# Designing a nanobody against a STAS/SEC14 domain-containing protein

The target was a bacterial STAS/SEC14 domain-containing protein.

Target sequence: MPITYRVDAGEALILTTATGTLSDDDILAHKRALLDDPSVVPGMAELSDVRGVTELAVTTDGIRMFTSFDRTNARPDGRLAIVASEDFTFGTARMYQMGGAEDNVGVFRTVEEARDWLGLPTTE

Starting nanobody, numbered sequentially along the chain: QVQLVESGGGLVQAGGSLRLSCAASGSDFKYYIHGWYRQAPGKQRELVATINDEEFSLYADSVKGRFTISRDNAKNTVYLQMNSLKPEDTAVYYCRHVDEEDTDDPGYWGQGTQVTVSS

Computed backbone of the complex, before any changes:
């Protein structure tokens, strides 16, 4: 599976990892899975580590679909921090942020930066 | 201070072509993203095409195969070649120039250039 996740109830945090080839459909399926997961509650933050992605098949229409999905199904007060070390994934994530999710999405190169932005401990 | 100078808009018949240019000056970003957006009357602004410093480009489905984004790093300029234009492409086209590294920077927008495609 190109995207996997777990819910850390102690930190009220969704921890997501993406690897290999990542497509629009993979991201939408992940977002639907979170909606269906009873352990995912309103306001819960997500830290999505995409440093393992080697090929990106995400489109600008896909980005618009992600933004529309989030607006319709958004978790109140929930934030998404994306961690991408490679320029192609970082740049694409920045497009997603700019495409209408700028207040609720942050894009970072390190987990430490992402955790700081989410208001979480960075020394653990 | 970043300044964006857009050119190349105008009136064209369906099936025709235009090339938009957007020159950025005053930027000292190490890496940057250019995007072309458009807003038709009564609609939300939408992303048309984007290109990053690696020349990785993405297109909206509605323009894929007809529009091409490209960049000239020596001139810090991005182009949008628009072929096989349709009346549905009529909109104000905006250039956006963004520091790739700064997640909180909203970037800079051009003033917009009108593209009108007559049937």
């Amino acid at each position: 599976m190109p995207i996997t996740y777990r819910v850390d109830a102690g930190e009220a945090l969704i921890l997501t990892t993406a690897t290999g080839t990542l497509s629009d459909d993979d991201i939408l399926a992940h977002k639907r899975a979170l909606l269906d997961d009873p352990s995912v509650v309103p306001g819960m933050a997500e830290l999505s580590d995409v440093r393992g992605v080697t090929e990106l098949a995400v489109t600008t229409d896909g980005i618009r679909m992600f933004t529309s999905f989030d607006r319709t199904n958004a978790r109140p007060d929930g934030r998404l921090a994306i961690v991408a070390s490679e320029d192609f994934t970082f740049g694409t994530a920045r497009m997603y942020q700019m495409g209408g999710a700028e207040d609720n999405v942050g894009v970072f190169r390190t987990v430490e930066e992402a955790r700081d932005w989410l208001g979480l401990p960075t020394t653990e | 201070q970043v300044q964006l100078v857009e050119s190349g808009g105008g009136l064209v018949q369906a099936g025709g072509s235009l090339r938009l240019s957007c020159a950025a000056s005053g930027s000292d970003f190490k890496y940057y993203i250019h995007g072309w957006y458009r807003q038709a009357p009564g609609k939300q602004r939408e992303l048309v095409a984007t290109i990053n410093d690696e020349e990785f480009s993405l297109y909206a489905d509605s323009v894929k195969g007809r529009f091409t984004i490209s960049r000239d790093n020596a001139k810090n300029t991005v182009y949008l070649q628009m072929n096989s234009l349709k009346p549905e492409d009529t909109a104000v086209y905006y250039c956006r120039h963004v520091d790739e590294e700064d997640t909180d920077d909203p970037g800079y927008w051009g003033q917009g250039t009108q593209v009108t495609v007559s049937s």

All structures and binding effects described here were computed, and none was measured.

## Step 1: Leu58 to Asn and Asp102 to Thr

Against the starting design, swapping Leu58 to Asn and Asp102 to Thr likely lost on binding. In the binder, Leu58 of CDR2 had packed against target Thr60 and Met95, and Asp102 of CDR3 had made a backbone hydrogen bond to target Arg94. The variant could not be placed reliably, so its contacts were unknown. Polar Asn may have suited the methionine surface poorly, but neither swap was tested alone. The start remained the working design.

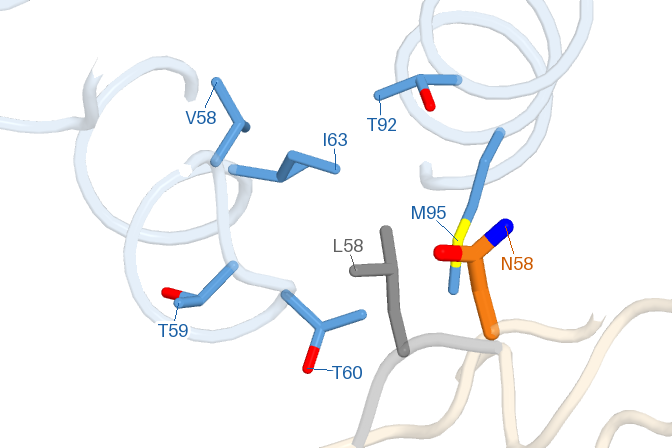
Leu58 to Asn near target Thr60, Ile63 and Met95, with the old side chain gray, the new one orange and target residues blue. Here and below, any dashes link polar atoms that lie close in one sampled model; a bond that most other predictions lack is treated as absent in the text.

## Step 2: Glu101 to Tyr and Thr103 to Pro

With Glu101 to Tyr and Thr103 to Pro in CDR3, the target was predicted to be engaged less well than by the working design. Glu101 had formed a salt bridge with target Arg109. Thr103 had hydrogen-bonded to target Gln97 and the Val107 backbone while packing against Val107 and Phe108. No trustworthy pose emerged. Proline cannot donate hydrogen bonds and restricts the backbone, which may have disturbed the loop. The pair was dropped.

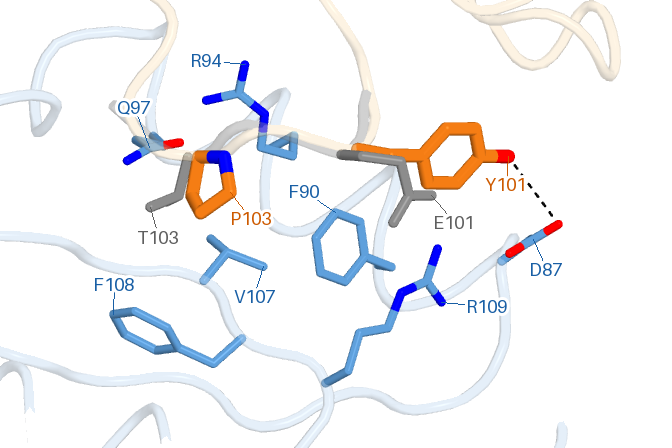
Glu101 to Tyr and Thr103 to Pro, with target Arg94, Gln97, Val107, Phe108 and Arg109.

## Step 3: Thr50 to Ile and Ser57 to Ile

With Thr50 to Ile and Ser57 to Ile in CDR2, affinity probably rose above that of the working design. Thr50 had packed against target Met95 alone, whereas Ile50 also reached Met98. Ser57 had lacked a steady contact, and Ile57 grazed target Thr60 and Met95. Binder Leu47 gained packing on target Gly99, and binder Glu54 no longer lay near the like charge of target Asp87, although CDR3 lost two backbone hydrogen bonds. Fuller nonpolar cover of the methionines plausibly helped. Both swaps were carried forward.

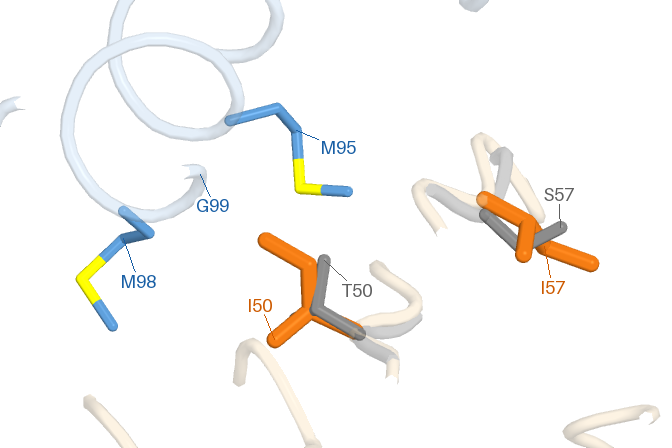
Thr50 to Ile and Ser57 to Ile near target Met95, Met98 and Gly99, with the old binder laid onto the new pose.

## Step 4: Leu58 to Ser and Thr103 to Ala

Set beside the working design, the variant with Leu58 to Ser and Thr103 to Ala was predicted to bind far more weakly. Leu58 had by now packed against target Thr60 and Ile63, while Ser58 only brushed Ile63 and Arg64. Ala103 kept the threonine's contact with target Arg94 but lost Val107. Shrinking both side chains probably removed useful packing at two separate places, and neither swap was kept.

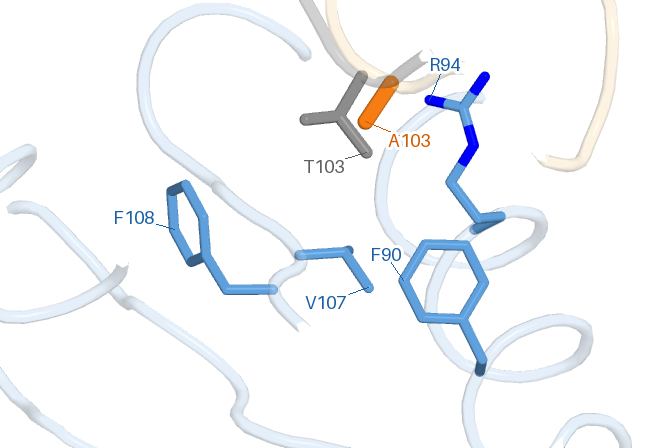
Thr103 to Ala beside target Phe90, Arg94, Val107 and Phe108.

## Step 5: Asn52 to Trp

The predicted affinity conferred by Asn52 to Trp trailed that of the working design. This CDR2 asparagine had rested against target Met95, whereas the tryptophan packed on Asp87, Phe90 and Gly91. Other contacts appeared, including binder Phe56 on target Phe88, but binder Leu47 lost target Gly99 and binder Arg96 lost its packing on target Met98. The bulky ring seemed to buy new contacts by shifting the existing fit. Asn52 stayed.

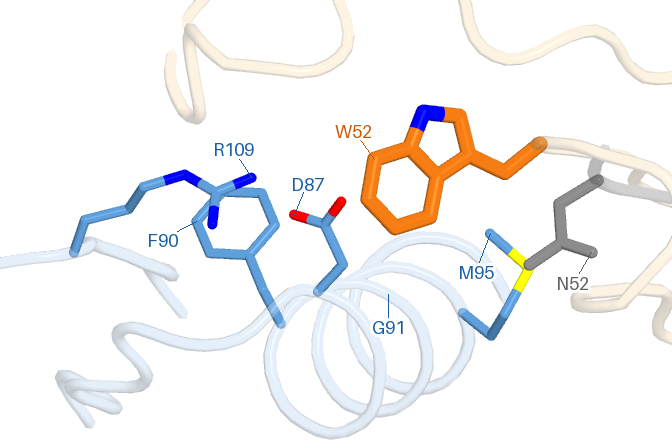
Asn52 to Trp with target Asp87, Phe90, Gly91 and Met95.

## Step 6: Asn52 to Gly and Thr103 to Phe

Against the working design, Asn52 to Gly with Thr103 to Phe likely lost heavily on binding. Asn52 had packed on target Met95, and Thr103 on target Arg94 and Val107. The variant's position on the target was too uncertain to describe. Glycine may have left a gap, or phenylalanine may have crowded the CDR3 loop. Both were discarded.

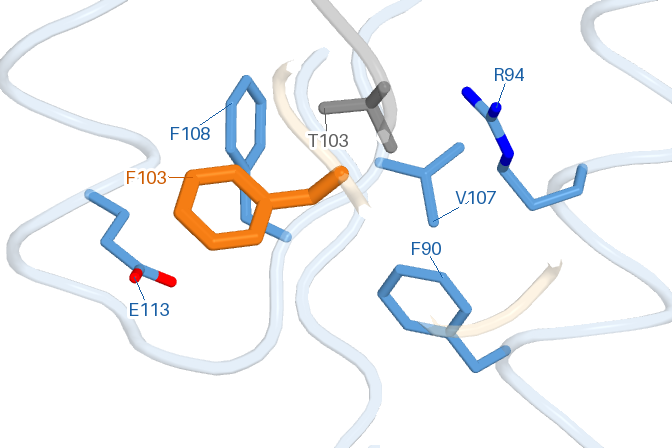
Thr103 to Phe near target Phe90, Arg94, Val107 and Phe108.

## Step 7: Glu101 to Tyr and Asp102 to Ile

With Glu101 to Tyr and Asp102 to Ile in place, the modelled binder engaged the target better than the working design did. Glu101 had paired with target Arg109 but also sat near the negative charge of target Asp87. Tyr101 packed against Asp87 and Gly91 and made a backbone hydrogen bond to Arg109. Ile102, like the aspartate, only skimmed target Arg94, adding a light touch on Phe90.

Elsewhere, binder Asp105 took up a backbone hydrogen bond to target Arg94 as binder Glu100 lost one, and the salt bridge from binder Asp61 to target Arg64 disappeared. Trading charge repulsion for aromatic packing may have outweighed the losses. The result also cast suspicion on the proline in step 2, though the background had changed. Both swaps joined the working design.

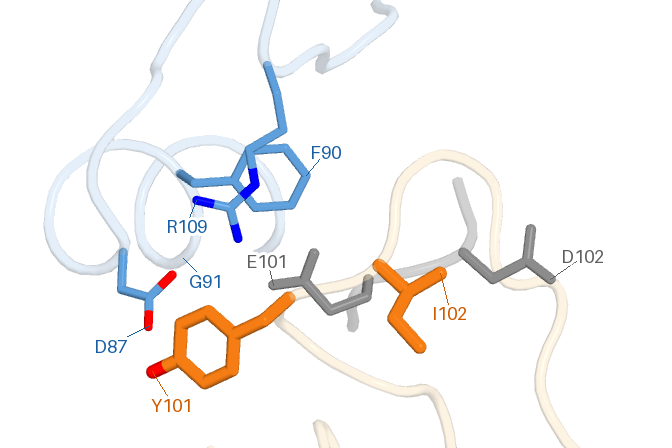
Glu101 to Tyr and Asp102 to Ile with target Asp87, Phe90, Gly91 and Arg109.

## Step 8: Ile33 to Trp and Val98 to Ala

With Ile33 to Trp and Val98 to Ala, affinity probably sank far below that of the working design. Ile33 in CDR1 had packed against target Arg94 and Met95, and Val98 in CDR3 against target Met98. The variant yielded no dependable pose. Enlarging one side chain and trimming the other may have spoiled a close fit along this target helix. The original residues were retained.

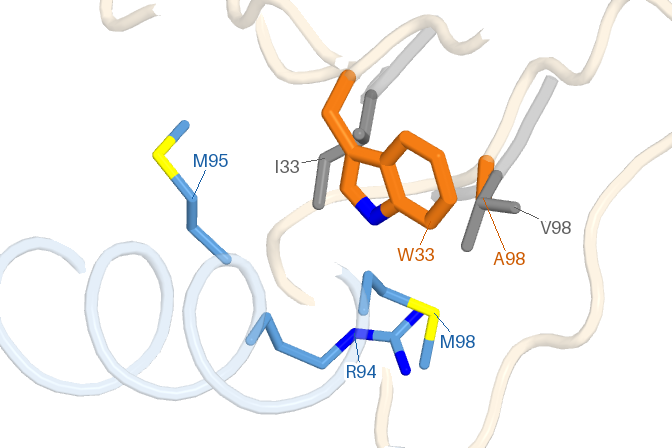
Ile33 to Trp and Val98 to Ala facing target Arg94, Met95 and Met98.

## Step 9: Ile50 to Leu

The Ile50 to Leu variant and the working design were predicted to bind about equally. Both isomers packed against target Met95 and Met98. Binder Asp61 regained its salt bridge to target Arg64, and binder Arg96 packed on Met98, without evident benefit. Nonpolar bulk apparently mattered more here than where the side chain branched. Ile50 remained.

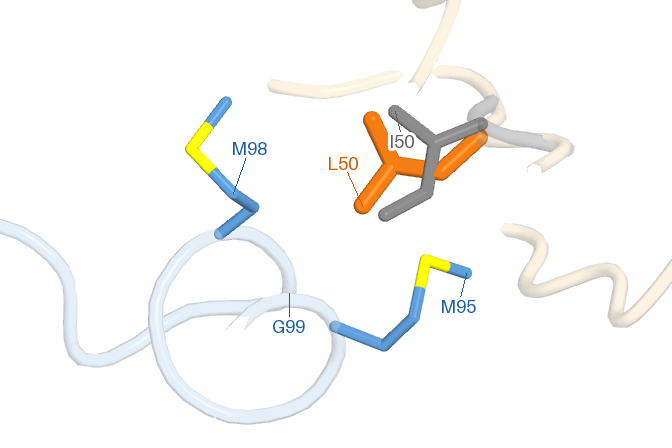
Ile50 to Leu against target Met95, Met98 and Gly99.

## Step 10: Ile50 to Val and Asp105 to Glu

The computed affinity conferred by Ile50 to Val with Asp105 to Glu fell short of the working design's. Valine, one carbon smaller, kept target Met95 but missed Met98, as threonine had. In CDR3, Glu105 made no lasting contact where Asp105 had made a backbone hydrogen bond to target Arg94. The loop's other contacts shifted, with Tyr101 losing target Gly91 and its bond to Arg109. Either swap could have been responsible, and both were left behind.

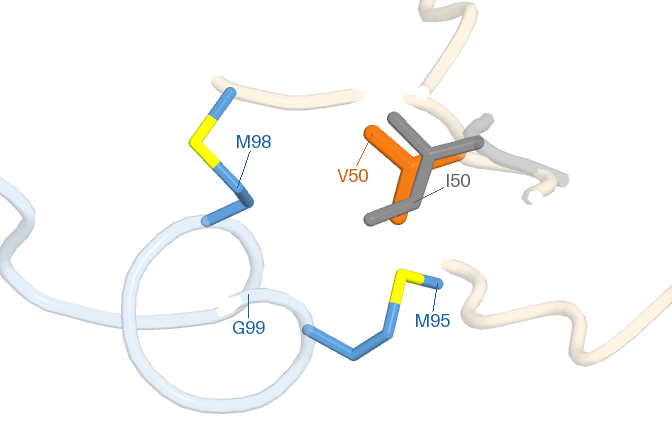
Ile50 to Val beside target Met95, Met98 and Gly99.

## Step 11: Arg96 to Asn

Against the working design, Arg96 to Asn likely lost by a wide margin on binding. This CDR3 arginine had formed a salt bridge with Glu102 in a target loop. The shorter, neutral asparagine made no steady contact, and binder Asp105 also lost its bond to target Arg94. Because the swap came alone, it argued strongly that a long, positive side chain suited this site. Arg96 was kept.

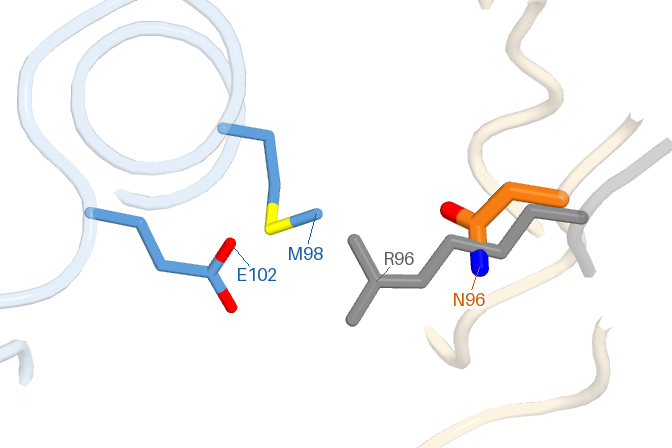
Arg96 to Asn with target Met98 and Glu102.

## Step 12: Ile102 to Asn

With Ile102 to Asn in place, the target was predicted to be engaged about as well as by the working design. Isoleucine had only grazed target Phe90 and Arg94, and asparagine grazed Arg94 alone. Neighbouring CDR3 residues exchanged several contacts with no net effect. Position 102 thus seemed not to need a hydrophobic residue, which pointed toward Tyr101 in step 7 without proving its role. Ile102 stayed.

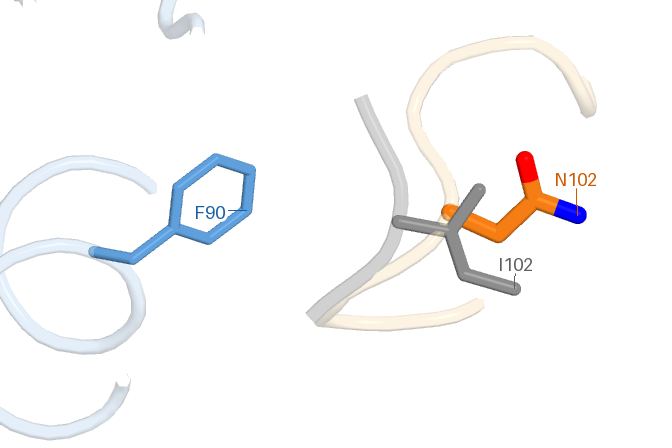
Ile102 to Asn near target Phe90.

## Step 13: Ile57 to Tyr

The Ile57 to Tyr variant's affinity probably dropped below that of the working design. Both residues made only glancing contact with target Thr60, so the contacts did not explain the decline. Ile57 was retained.

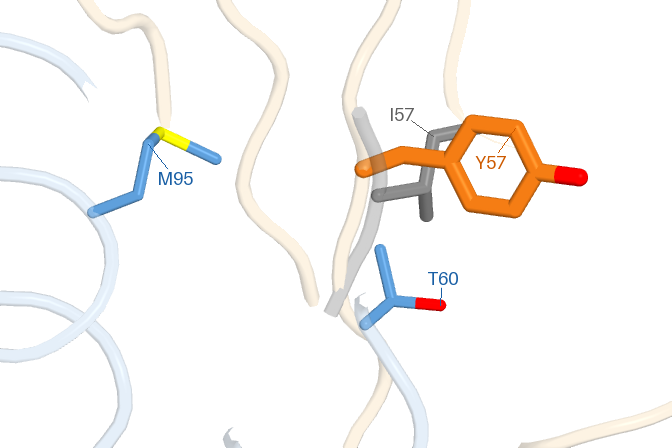
Ile57 to Tyr near target Thr60 and Met95.

## Step 14: Asp99 to Gln

Compared with the working design, the Asp99 to Gln variant was predicted to bind more tightly. Both CDR3 residues made a backbone hydrogen bond to target Arg94. Binder Glu100 regained its own bond to Arg94, and binder Asp61 its salt bridge to target Arg64. Each of those contacts had also returned in an earlier tie, so they were an incomplete explanation. Removing a negative charge from an acidic loop may have steadied it. Gln99 was carried forward.

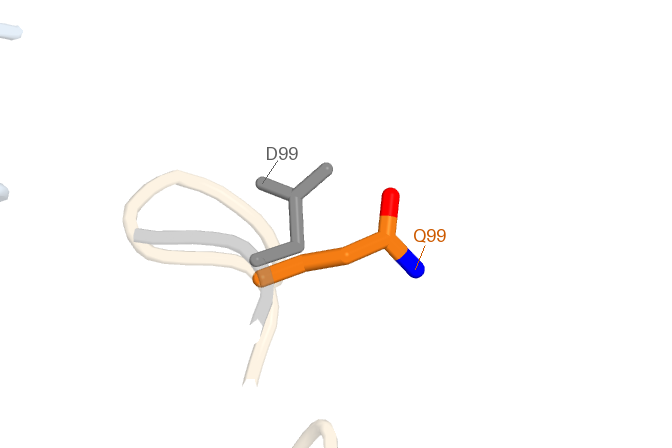
Asp99 to Gln, with no target residue close enough to be drawn.

## Step 15: Lys30 to Ser

The predicted affinity conferred by Lys30 to Ser roughly equalled that of the working design. Neither residue at this CDR1 position contacted the target steadily, which probably explained why losing the charge mattered little. The swap was not adopted.

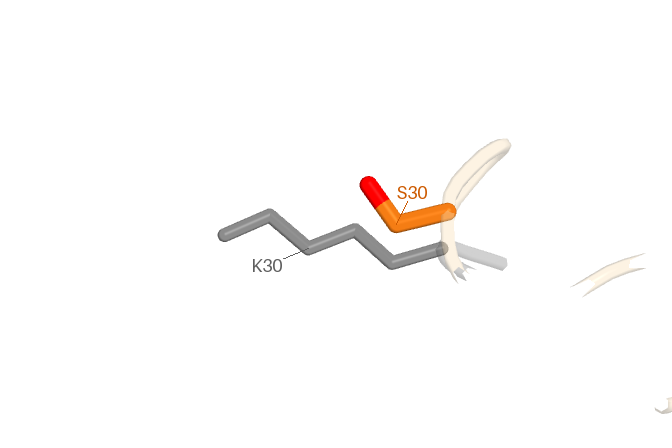
Lys30 to Ser, with no target residue near enough to appear.

## Step 16: Phe56 to Asn

Against the working design, Phe56 to Asn likely won on binding. This CDR2 phenylalanine had packed against target Thr59, Thr60, Ile63 and Met95, while asparagine only brushed Thr60 and Met95. Its neighbours gained, however: Ile57 made a backbone hydrogen bond to target Thr60, and Leu58 packed on target Gly99. The ring, for all its contacts, may have kept the loop from settling. Asn56 was adopted.

## The resulting design

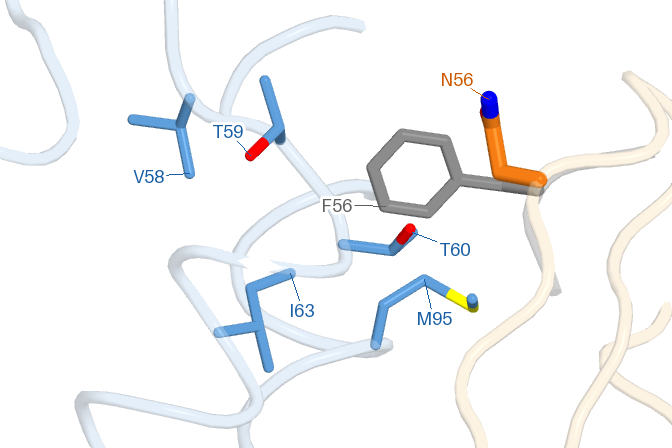
Phe56 to Asn with target Thr59, Thr60, Ile63 and Met95.

The best design overall combined Thr50 to Ile, Phe56 to Asn, Ser57 to Ile, Asp99 to Gln, Glu101 to Tyr and Asp102 to Ile. It was predicted to bind far better than the start, with a confidently modelled interface.

Final sequence: QVQLVESGGGLVQAGGSLRLSCAASGSDFKYYIHGWYRQAPGKQRELVAIINDEENILYADSVKGRFTISRDNAKNTVYLQMNSLKPEDTAVYYCRHVQEYITDDPGYWGQGTQVTVSS

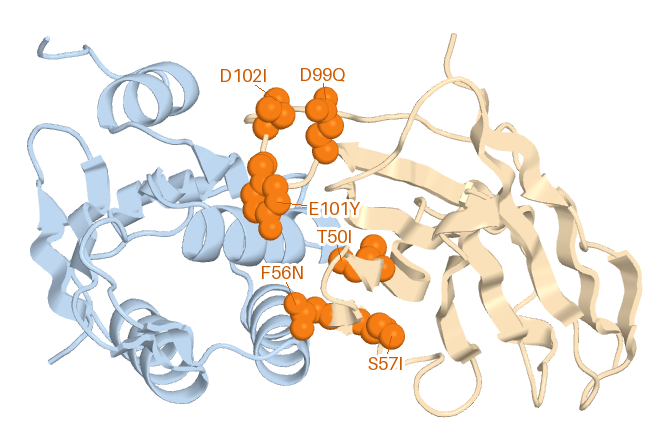
The whole final complex, with the target pale blue, the binder pale orange and side chains that differ from the start as orange spheres.

## What this target wants from a binder

The predictions favored medium-sized nonpolar side chains against the target helix bearing Arg94, Met95, Met98 and Gly99. Binder Ile33, Leu47, Leu58 and Val98 supplied them, along with Ile or Leu at position 50. Compact residues fared better than aromatic ones in CDR2, with Asn preferred at 52 and 56 and Ile at 57.

In CDR3, the clearest preference was for Arg96 opposite target Glu102. The models also favored neutral Gln99 over Asp and, less certainly, Tyr101 beside target Asp87 and Gly91. Binder residues 99, 100 and 105 made backbone hydrogen bonds to target Arg94, and Thr103 rested on target Phe108. Further salt bridges joined binder Asp61 to target Arg64 and binder Lys64 to target Asp61. Binder positions 30 and 102 tolerated the swaps tested singly.

The predictions argued against removing Arg96 or adding large rings to CDR2. They also cautioned against shrinking positions 50, 58 or 98, enlarging 33 and replacing Thr103, although those changes were only seen in paired swaps.